# Substitutions in a minibinder against a PEGA domain protein

The target is a PEGA domain protein from Aeoliella mucimassa, possibly a single domain of it: MSKLVRSQKCRYIPGKWALAAVVTVAFALAGCQGGNGVTLSGKVTLDGQDVPNGRISFVPLGAGPTASARIEAGKYEVLISEVPLPANYLVRVSSMQPTGIMIKHPDAEGGQLAEEKEVIPAKYNTNSELTIELTSSMEPTWDIELTTDK

The starting binder has 94 residues: DEEEFESSESEKYFKYIKRRIRRFFRKAFKKLKKKVKKKESKAAIRTLFYKIISDFILKFMNKIEKFSPKRRKYLKKEFRKGERELRKLLKKAQ

Predicted complex (target, then binder):
Amino acid sequence: MSKLVRSQKCRYIPGKWALAAVVTVAFALAGCQGGNGVTLSGKVTLDGQDVPNGRISFVPLGAGPTASARIEAGKYEVLISEVPLPANYLVRVSSMQPTGIMIKHPDAEGGQLAEEKEVIPAKYNTNSELTIELTSSMEPTWDIELTTDK
Amino acid sequence: DEEEFESSESEKYFKYIKRRIRRFFRKAFKKLKKKVKKKESKAAIRTLFYKIISDFILKFMNKIEKFSPKRRKYLKKEFRKGERELRKLLKKAQ
């Protein structure tokens, strides 16, 4: 036990809450061994406001699988399994919001559906240059602050 | 009567999403194939492939996940089929 918990860089547990963290430390050591996967979580904001719902996509620039997660209440959590580290990923964000306009359903006569538009700027969506390097030592939290660049 | 109406509306929406997914991959395949035929760089072709996959995920995955389990599985299978065909084309260019 003690040999397994020494010097691991992915996570350490400071003093007083060590009892609750004993299981977490053992679990964190297993998660920090690399090669099996990377878990990322964080907040997504647009102009300082939580993105209420949407999706975030992680697309490998080299080796590794594609991954994605829902954005719910401004937060995401994604597991990128079976990724050889280090790995570079292109990150893209989408949030489709209703416009308040109803339009004819293209395949259902008499039917309607809510018109939606993409509110995330193209520089984080269709033309994203947002990237992240995944490493075995990286912090598990990545907050993403987007701007419309008025 | 009412259940048939709700089933009819749900079926129409499912067919609409299915048609959009198939159209998406038809257009994507043509676009990637054009880059391959023009013998653009390996990096440019790979970049377009990844962009196509990400575009699909961002446009459709939330909609797919709102369907019933059977319909969701069917639509995810359509995605995997489209991805596989694009990946075959990518591999030929690498």
């Amino acid at each position: 036990m003690s040999k397994l918990v020494r010097s691991q860089k992915c996570r350490y547990i400071p003093g007083k809450w060590a009892l609750a963290a004993v299981v977490t430390v053992a679990f964190a050591l297993a998660g920090c061994q690399g090669g099996n996967g990377v878990t990322l979580s964080g907040k997504v904001t647009l102009d300082g406001q939580d993105v209420p719902n949407g999706r975030i996509s992680f697309v490998p620039l080299g080796a590794g699988p594609t991954a994605s997660a829902r954005i719910e209440a401004g937060k995401y959590e994604v597991l990128i399994s079976e990724v050889p580290l280090p790995a570079n990923y292109l990150v893209r964000v989408s949030s489709m919001q209703p416009t308040g306009i109803m339009i004819k359903h293209p395949d259902a006569e008499g039917g309607q559906l809510a018109e939606e538009k993409e509110v995330i700027p193209a520089k984080y969506n269709t033309n994203s240059e947002l990237t992240i390097e995944l490493t075995s030592s990286m912090e598990p939290t990545w907050d993403i602050e987007l701007t419309t660049d008025k | 009567d009412e259940e048939e109406f709700e089933s009819s509306e749900s079926e129409k929406y499912f067919k609409y999403i299915k048609r959009r997914i198939r159209r998406f991959f038809r257009k994507a395949f043509k676009k990637l194939k054009k880059k391959v035929k023009k013998k653009e760089s390996k990096a440019a072709i790979r970049t377009l492939f990844y962009k196509i996959i990400s575009d699909f995920i961002l446009k459709f995955m939330n909609k797919i996940e709102k369907f019933s389990p059977k319909r969701r599985k069917y639509l995810k299978k359509e995605f995997r089929k489209g991805e596989r065909e694009l990946r075959k084309l990518l591999k030929k260019a690498q």

The binder's second helix lies across target strands bearing Arg55, Ser57, Arg70 and Arg92, while its first helix meets the target loop from His105 to Ala108. All structures and effects on binding described here come from computation, not experiment. Each variant carries substitutions in the binder and is compared with the working design, the best so far.

## Tyr50Gln and Arg71Leu

Tyr50, in the second helix, rests on target Val59 and Pro60; Arg71, in the third, has no stable target contact. Computed binding goes up, and this becomes the working design. Gln50 only grazes the same residues and Leu71 stays clear, so the contacts do not explain the gain.

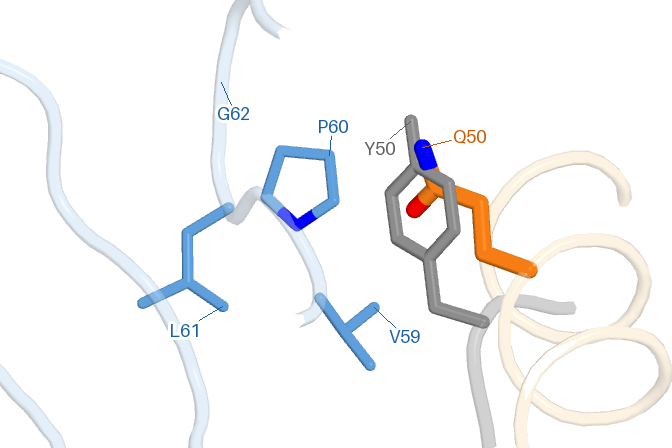
Tyr50Gln near target Val59 and Pro60, with the old side chain gray, the new one orange and target residues blue. The close-ups each come from a single predicted structure, whose polar contacts are dashed; the text follows the consensus of the predictions, so the two can differ.

## Tyr16Glu and Lys51Ser

Tyr16 lies against target His105, Pro106 and Leu113, and Lys51 sits near the like-charged target Arg92. Predicted affinity falls sharply. The binder moves, with Glu16 just brushing His105 and Pro106, and Ser51 hardly reaching Arg92. Replacing a broad aromatic surface with a carboxylate probably loosens the hold on the loop, although Ser51 may contribute.

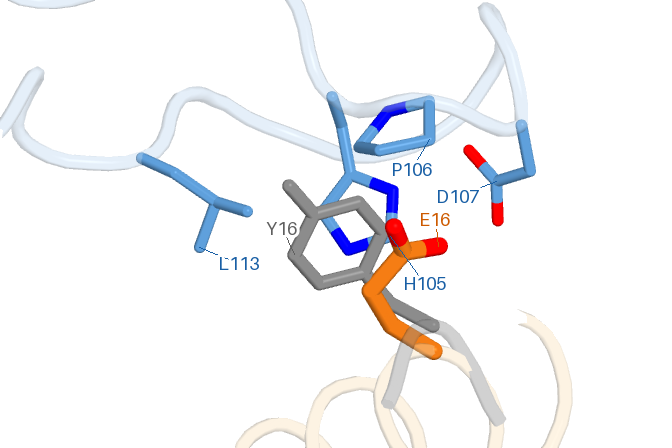
Tyr16Glu beside target His105, Pro106, Asp107 and Leu113.

## Ser54Met and Glu65Leu

Ser54 hydrogen-bonds to target Ser57 and Arg92, while Glu65 forms salt bridges with target Arg55 and Arg70. The pair is predicted to be severely damaging. No reliable bound arrangement emerges, so new contacts cannot be described. Methionine may crowd the serine's space, and leucine cannot balance the arginines' charge; either could be responsible.

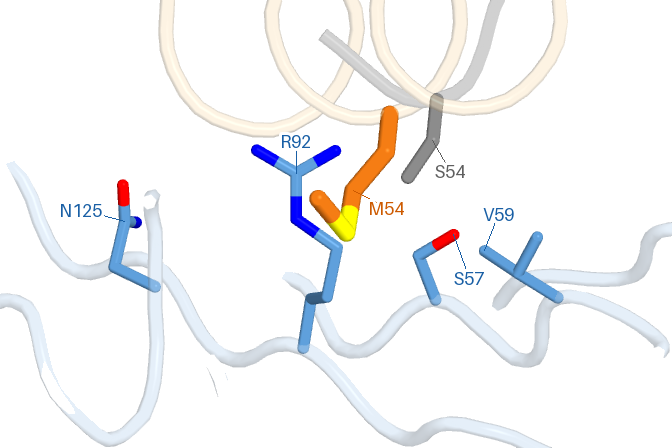
Ser54Met near target Ser57, Val59 and Arg92, with the variant overlaid on the earlier design's pose.

## Glu2Ala and Glu6Asp

Both glutamates belong to the binder's N-terminal loop and make no lasting contact with the target. Computed binding is essentially unchanged, and the working design stands. The replacements are equally uninvolved, which likely explains the indifference.

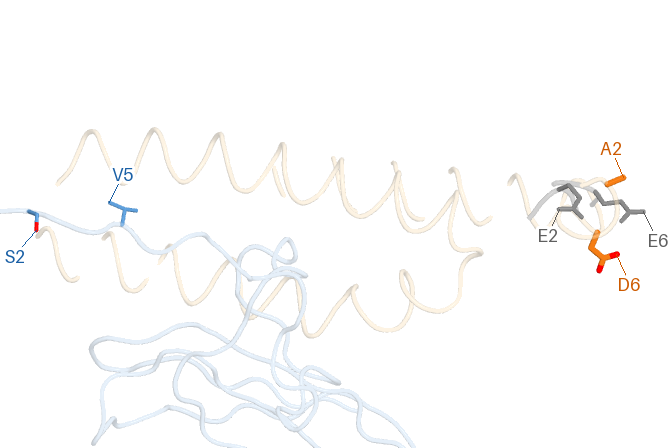
Glu2Ala and Glu6Asp, shown with target Ser2 and Val5.

## Glu4Tyr and Asn62Gln

Glu4 is outside the interface, whereas Asn62 hydrogen-bonds to the backbone of target Gly54 and both bonds to and rests against target Arg55. The variant scores far below the working design. Tyr4 finds no partner, Gln62 only skims target Asn53 and Gly54, and the binder is displaced. An extra methylene probably carries the amide past its hydrogen-bonding position.

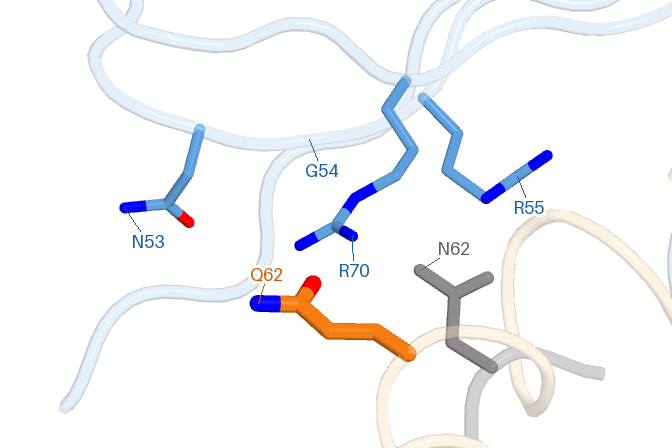
Asn62Gln beside target Asn53, Gly54 and Arg55.

## Glu3Leu and Leu58Met

Glu3 has no regular target partner. Leu58, in the second helix, nestles among target Arg55, Ser57, Arg92 and Ser94. Together the substitutions are predicted to weaken binding greatly. Leu3 remains free, while Met58 trades Ser57 for target Val93 as the binder repositions. A long, flexible chain may fill this space less well than branched leucine.

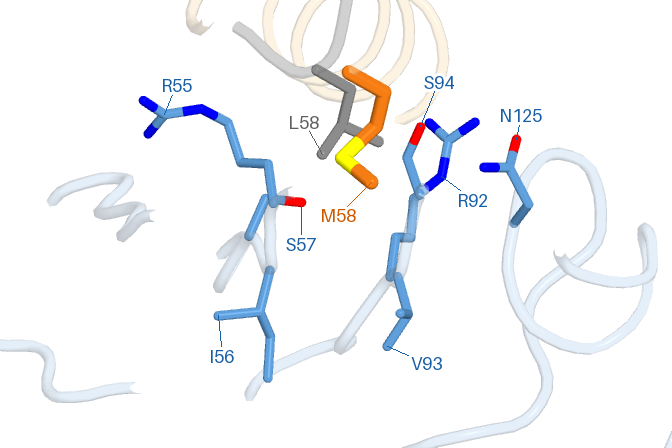
Leu58Met among target Arg55, Ser57, Arg92, Val93 and Ser94.

## Glu9Gln and Leu58Met

Glu9, in the first helix, grazes target Gly111, and Leu58 occupies its site between target Arg55 and Arg92. Computed binding goes down steeply. Gln9 brushes target Ala108; Met58 keeps leucine's partners and adds Val93, but the binder moves and its Lys51 leaves Arg92. Similar losses with different companion substitutions point to methionine as the likely cause.

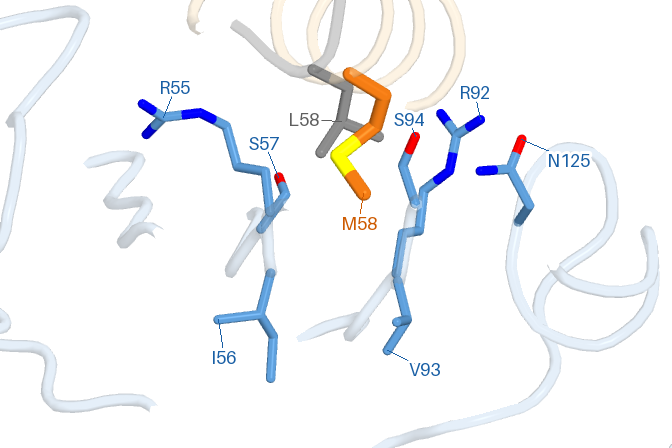
Leu58Met, from the variant with Glu9Gln, near target Arg55, Ser57 and Arg92.

## Phe49Met and Ile57Gln

Both positions are in the second helix, where Phe49 makes no persistent target contact and Ile57 leans on target Arg55. The pair is predicted to be advantageous and joins the working design. Gln57 hydrogen-bonds to target Ser57 and lies against target Ser68, while binder Ile53 now meets target Thr66. An amide plausibly suits this hydroxyl-rich surface, though Met49, still outside the interface, could help indirectly.

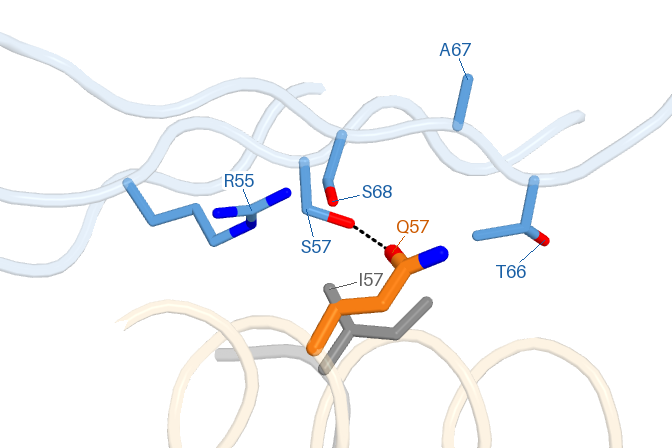
Ile57Gln with target Arg55, Ser57, Thr66 and Ser68.

## Leu58Phe and Glu65Asp

Leu58 contacts target Arg55, Ser57, Arg92 and Ser94, and Glu65 bridges target Arg55 and Arg70. Predicted affinity falls a long way. Phe58 additionally reaches target Val93 and Asn125, Asp65 retains only the Arg55 salt bridge, and binder Lys51 moves away from Arg92. Aspartate seems too short to span both arginines, and the ring may fit poorly despite touching more.

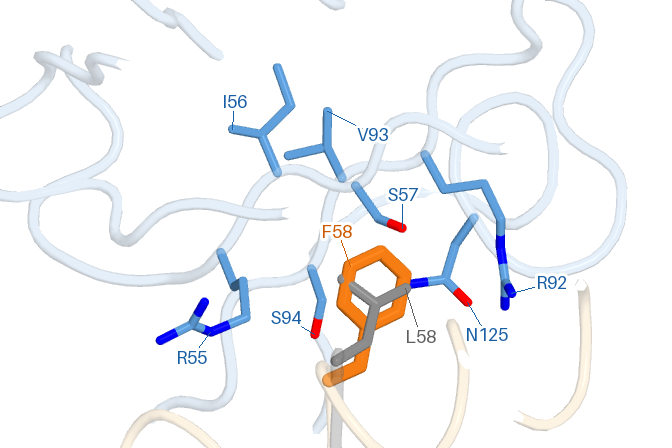
Leu58Phe among target Arg55, Ser57, Arg92, Val93, Ser94 and Asn125.

## Gln50Glu and Ser54Val

Gln50 rests on target Pro60, and Ser54 hydrogen-bonds to target Ser57 and Arg92. This combination is predicted to be highly damaging. Glu50 disengages, and Val54 presses against target Val59 and Arg92 without hydrogen bonding. Binder Ile53 and Gln57 lose their contacts, although Glu65 lies more closely against target Arg70. A branched, nonpolar residue at 54 may unseat this stretch of helix, but Glu50 cannot be excluded.

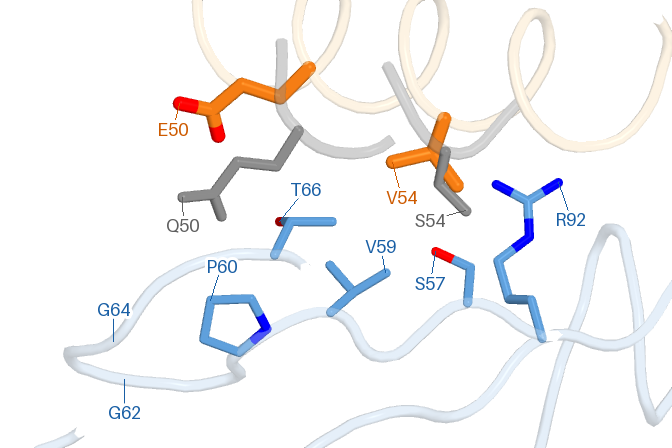
Gln50Glu and Ser54Val near target Ser57, Val59, Pro60 and Arg92.

## Lys51Leu and Lys92Gln

Lys51 is close to the positive charge of target Arg92; the binder's Lys92, in the third helix, is off the interface. The substitutions are predicted to be tolerated but bring no clear gain and are not kept. Leu51 touches target Val59 and makes a backbone hydrogen bond with Arg92, while Gln92 remains unengaged. The like-charge pairing apparently costs little.

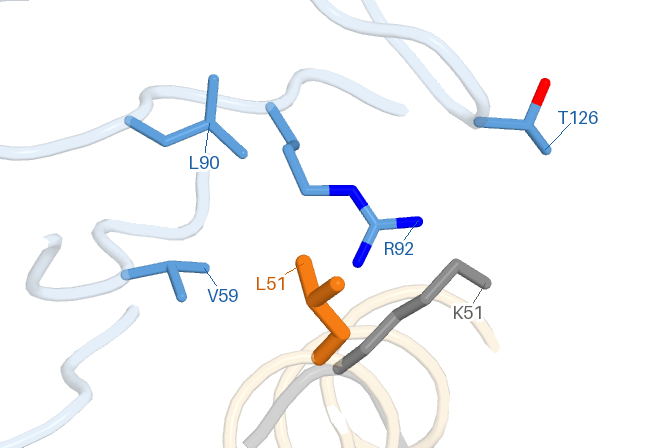
Lys51Leu beside target Val59, Leu90 and Arg92.

## Gln50Arg and Lys66Ser

Gln50 lies against target Pro60, while Lys66, in the same helix, has no consistent partner. Predicted affinity holds level, and the working design is retained. Arg50 keeps that contact and hydrogen-bonds to the backbone of target Pro60 and Gly62; Ser66 stays clear. Binder Leu58 gains target Ile56, but binder Ile53 loses target Thr66, so gains and losses may cancel.

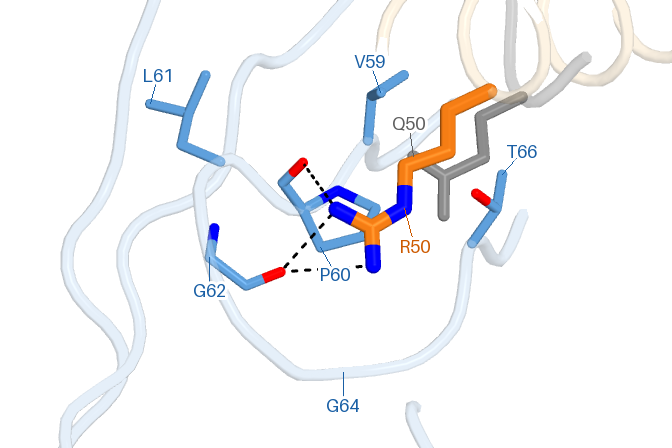
Gln50Arg with target Pro60, Leu61 and Gly62.

## Gln57His and Leu58Phe

Gln57 hydrogen-bonds to target Ser57 and touches target Ser68, and Leu58 sits between target Arg55 and Arg92. Computed binding goes down. His57 redirects its hydrogen bond to Ser68, Phe58 adds target Val93, and binder Asn62 no longer rests against Arg55. Phenylalanine's bulk may disturb its neighbours. The loss is milder than for Leu58Phe with Glu65Asp, hinting that aspartate had a cost of its own.

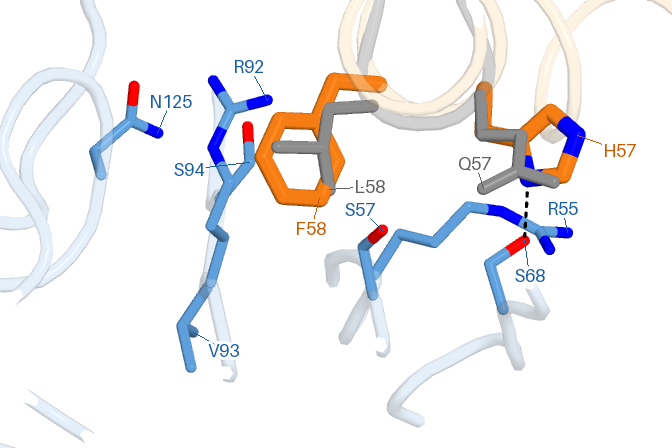
Gln57His and Leu58Phe near target Arg55, Ser57, Ser68 and Arg92.

## Asp55Tyr and Gln57Arg

Asp55 forms a salt bridge with target Arg92, and Gln57 engages target Ser57 and Ser68. The variant scores far below the working design, and its placement on the target is too uncertain to interpret. Removing an acid and adding a base plausibly both work against an arginine-rich surface, but their effects cannot be separated.

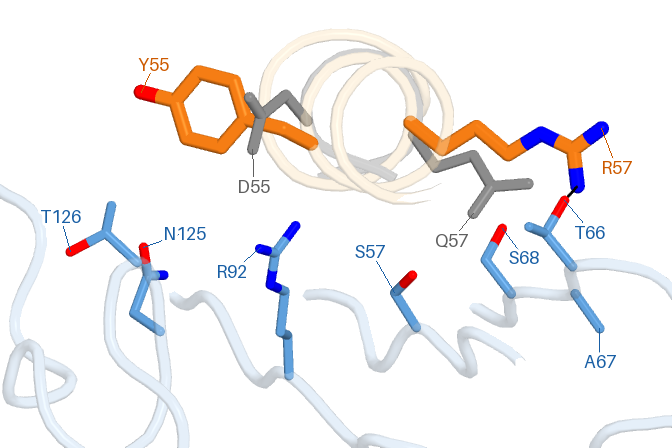
Asp55Tyr and Gln57Arg with target Ser57, Ser68 and Arg92.

## Ile45Val and Arg84Lys

Neither Ile45, in the second helix, nor Arg84, in the third, holds a contact with the target. Computed binding stays about the same, and neither substitution is adopted. Both replacements are conservative and remain outside the interface, so they probably alter little.

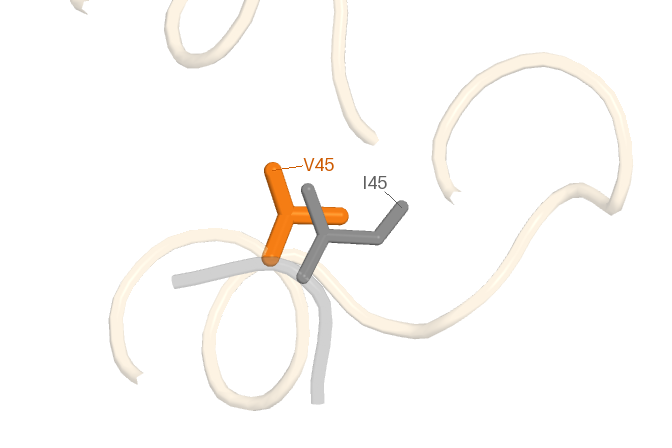
Ile45Val, with no target residue near enough to be drawn.

## Glu6Val and Gln50Tyr

Glu6 lies in the unengaged N-terminal loop, and Gln50 touches target Pro60. The pair is predicted to be neutral and is not carried forward. Val6 stays free; Tyr50 meets target Pro60 and Thr66 and hydrogen-bonds to the backbone of target Gly64, while binder Gln57 gains a bond to Thr66. Since tyrosine returns without evident cost, the earlier gain cannot simply be credited to its removal.

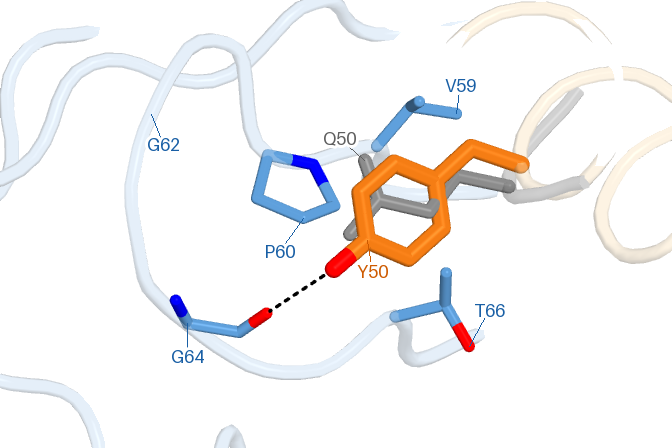
Gln50Tyr beside target Pro60, Gly64 and Thr66.

## Ser54Gly and Glu65Pro

Ser54 bonds to target Ser57 and Arg92, and Glu65 pairs with target Arg55 and Arg70. Predicted affinity falls markedly. Gly54 makes only glancing contacts, and Pro65 none that persist. Binder Gln57 switches its hydrogen bond from target Ser57 to Ser68, and binder Gln50 bonds to target Thr66. These new bonds apparently cannot replace the lost polar anchors, and both glycine and proline tend to destabilize helices.

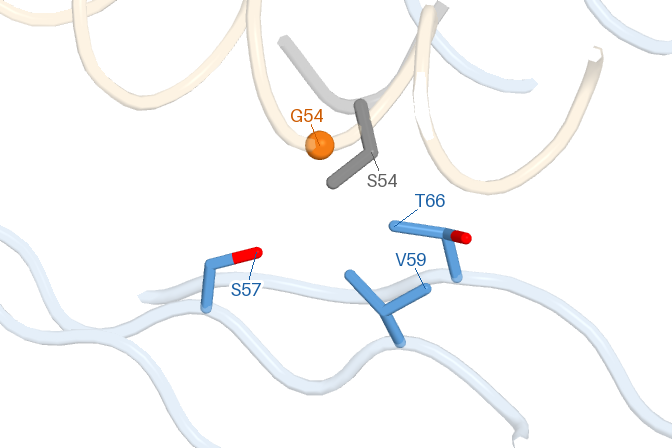
Ser54Gly near target Ser57, Val59 and Thr66, with the old binder overlaid on the new pose.

## Arg19Trp and Leu58Val

Arg19, in the first helix, holds target Asp107 through a salt bridge, a hydrogen bond to its backbone and close packing. Leu58 contacts target Arg55, Ser57, Arg92 and Ser94. The substitutions are predicted to weaken binding substantially. Trp19 merely rests on Asp107, and Val58 reaches only Ser94, with which it makes a backbone hydrogen bond. Lost charge pairing and an underfilled site may both contribute.

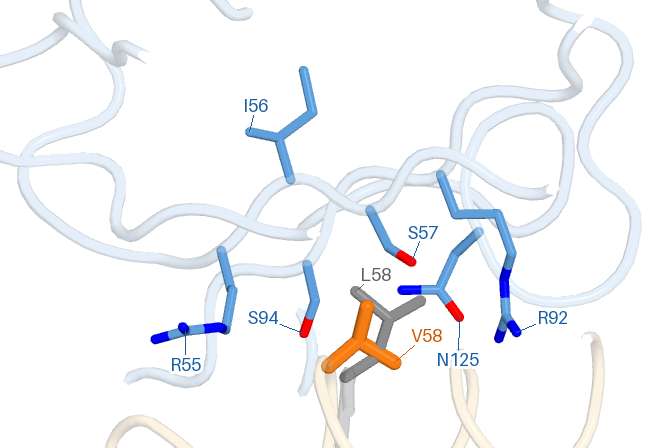
Leu58Val among target Arg55, Ser57, Arg92 and Ser94.

## The resulting design and what the target favors

The best design combines Phe49Met, Tyr50Gln, Ile57Gln and Arg71Leu. It scores far above the start, and its interface is predicted with confidence: DEEEFESSESEKYFKYIKRRIRRFFRKAFKKLKKKVKKKESKAAIRTLMQKIISDFQLKFMNKIEKFSPKLRKYLKKEFRKGERELRKLLKKAQ

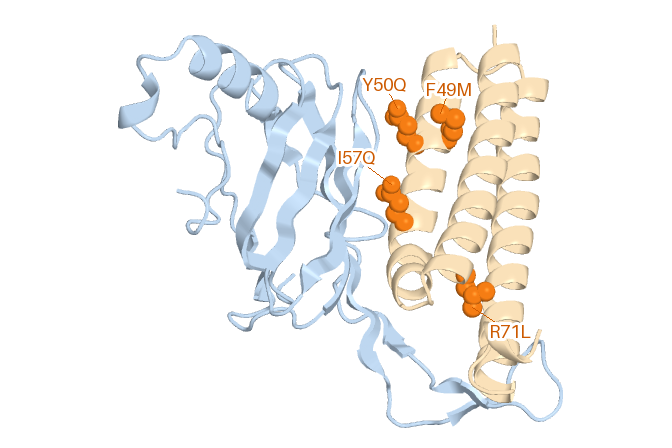
The final complex, with the target pale blue, the binder pale orange and side chains differing from the start as orange spheres.

The predictions favor a helix that complements the target's arginines and serines with side chains of closely matched size, although the paired substitutions make individual assignments inferences. At its centre, binder position 58 prefers leucine between target Arg55 and Arg92: every variant with methionine, phenylalanine or valine there lowers computed binding. Around it, the favored binder residues are a small hydroxyl-bearing Ser54 for target Ser57 and Arg92, Gln57 for target Ser57 and Ser68, and the short amide of Asn62 for target Gly54 and Arg55. Acids supply the charge pairing, with binder Asp55 facing target Arg92 and binder Glu65 reaching both target Arg55 and Arg70.

On the first helix, the predictions favor aromatic Tyr16 against target His105 and Pro106, and positive Arg19 against target Asp107, which binder Arg23 also pairs with in the final design. There is more freedom at binder position 50, which accepts glutamine, arginine or tyrosine, at 51, which accepts lysine or leucine, and in the N-terminal loop. The changes to avoid are those that resize the central leucine, remove or lengthen its polar neighbours, or give up the salt bridges; extra contacts alone do not ensure higher predicted affinity.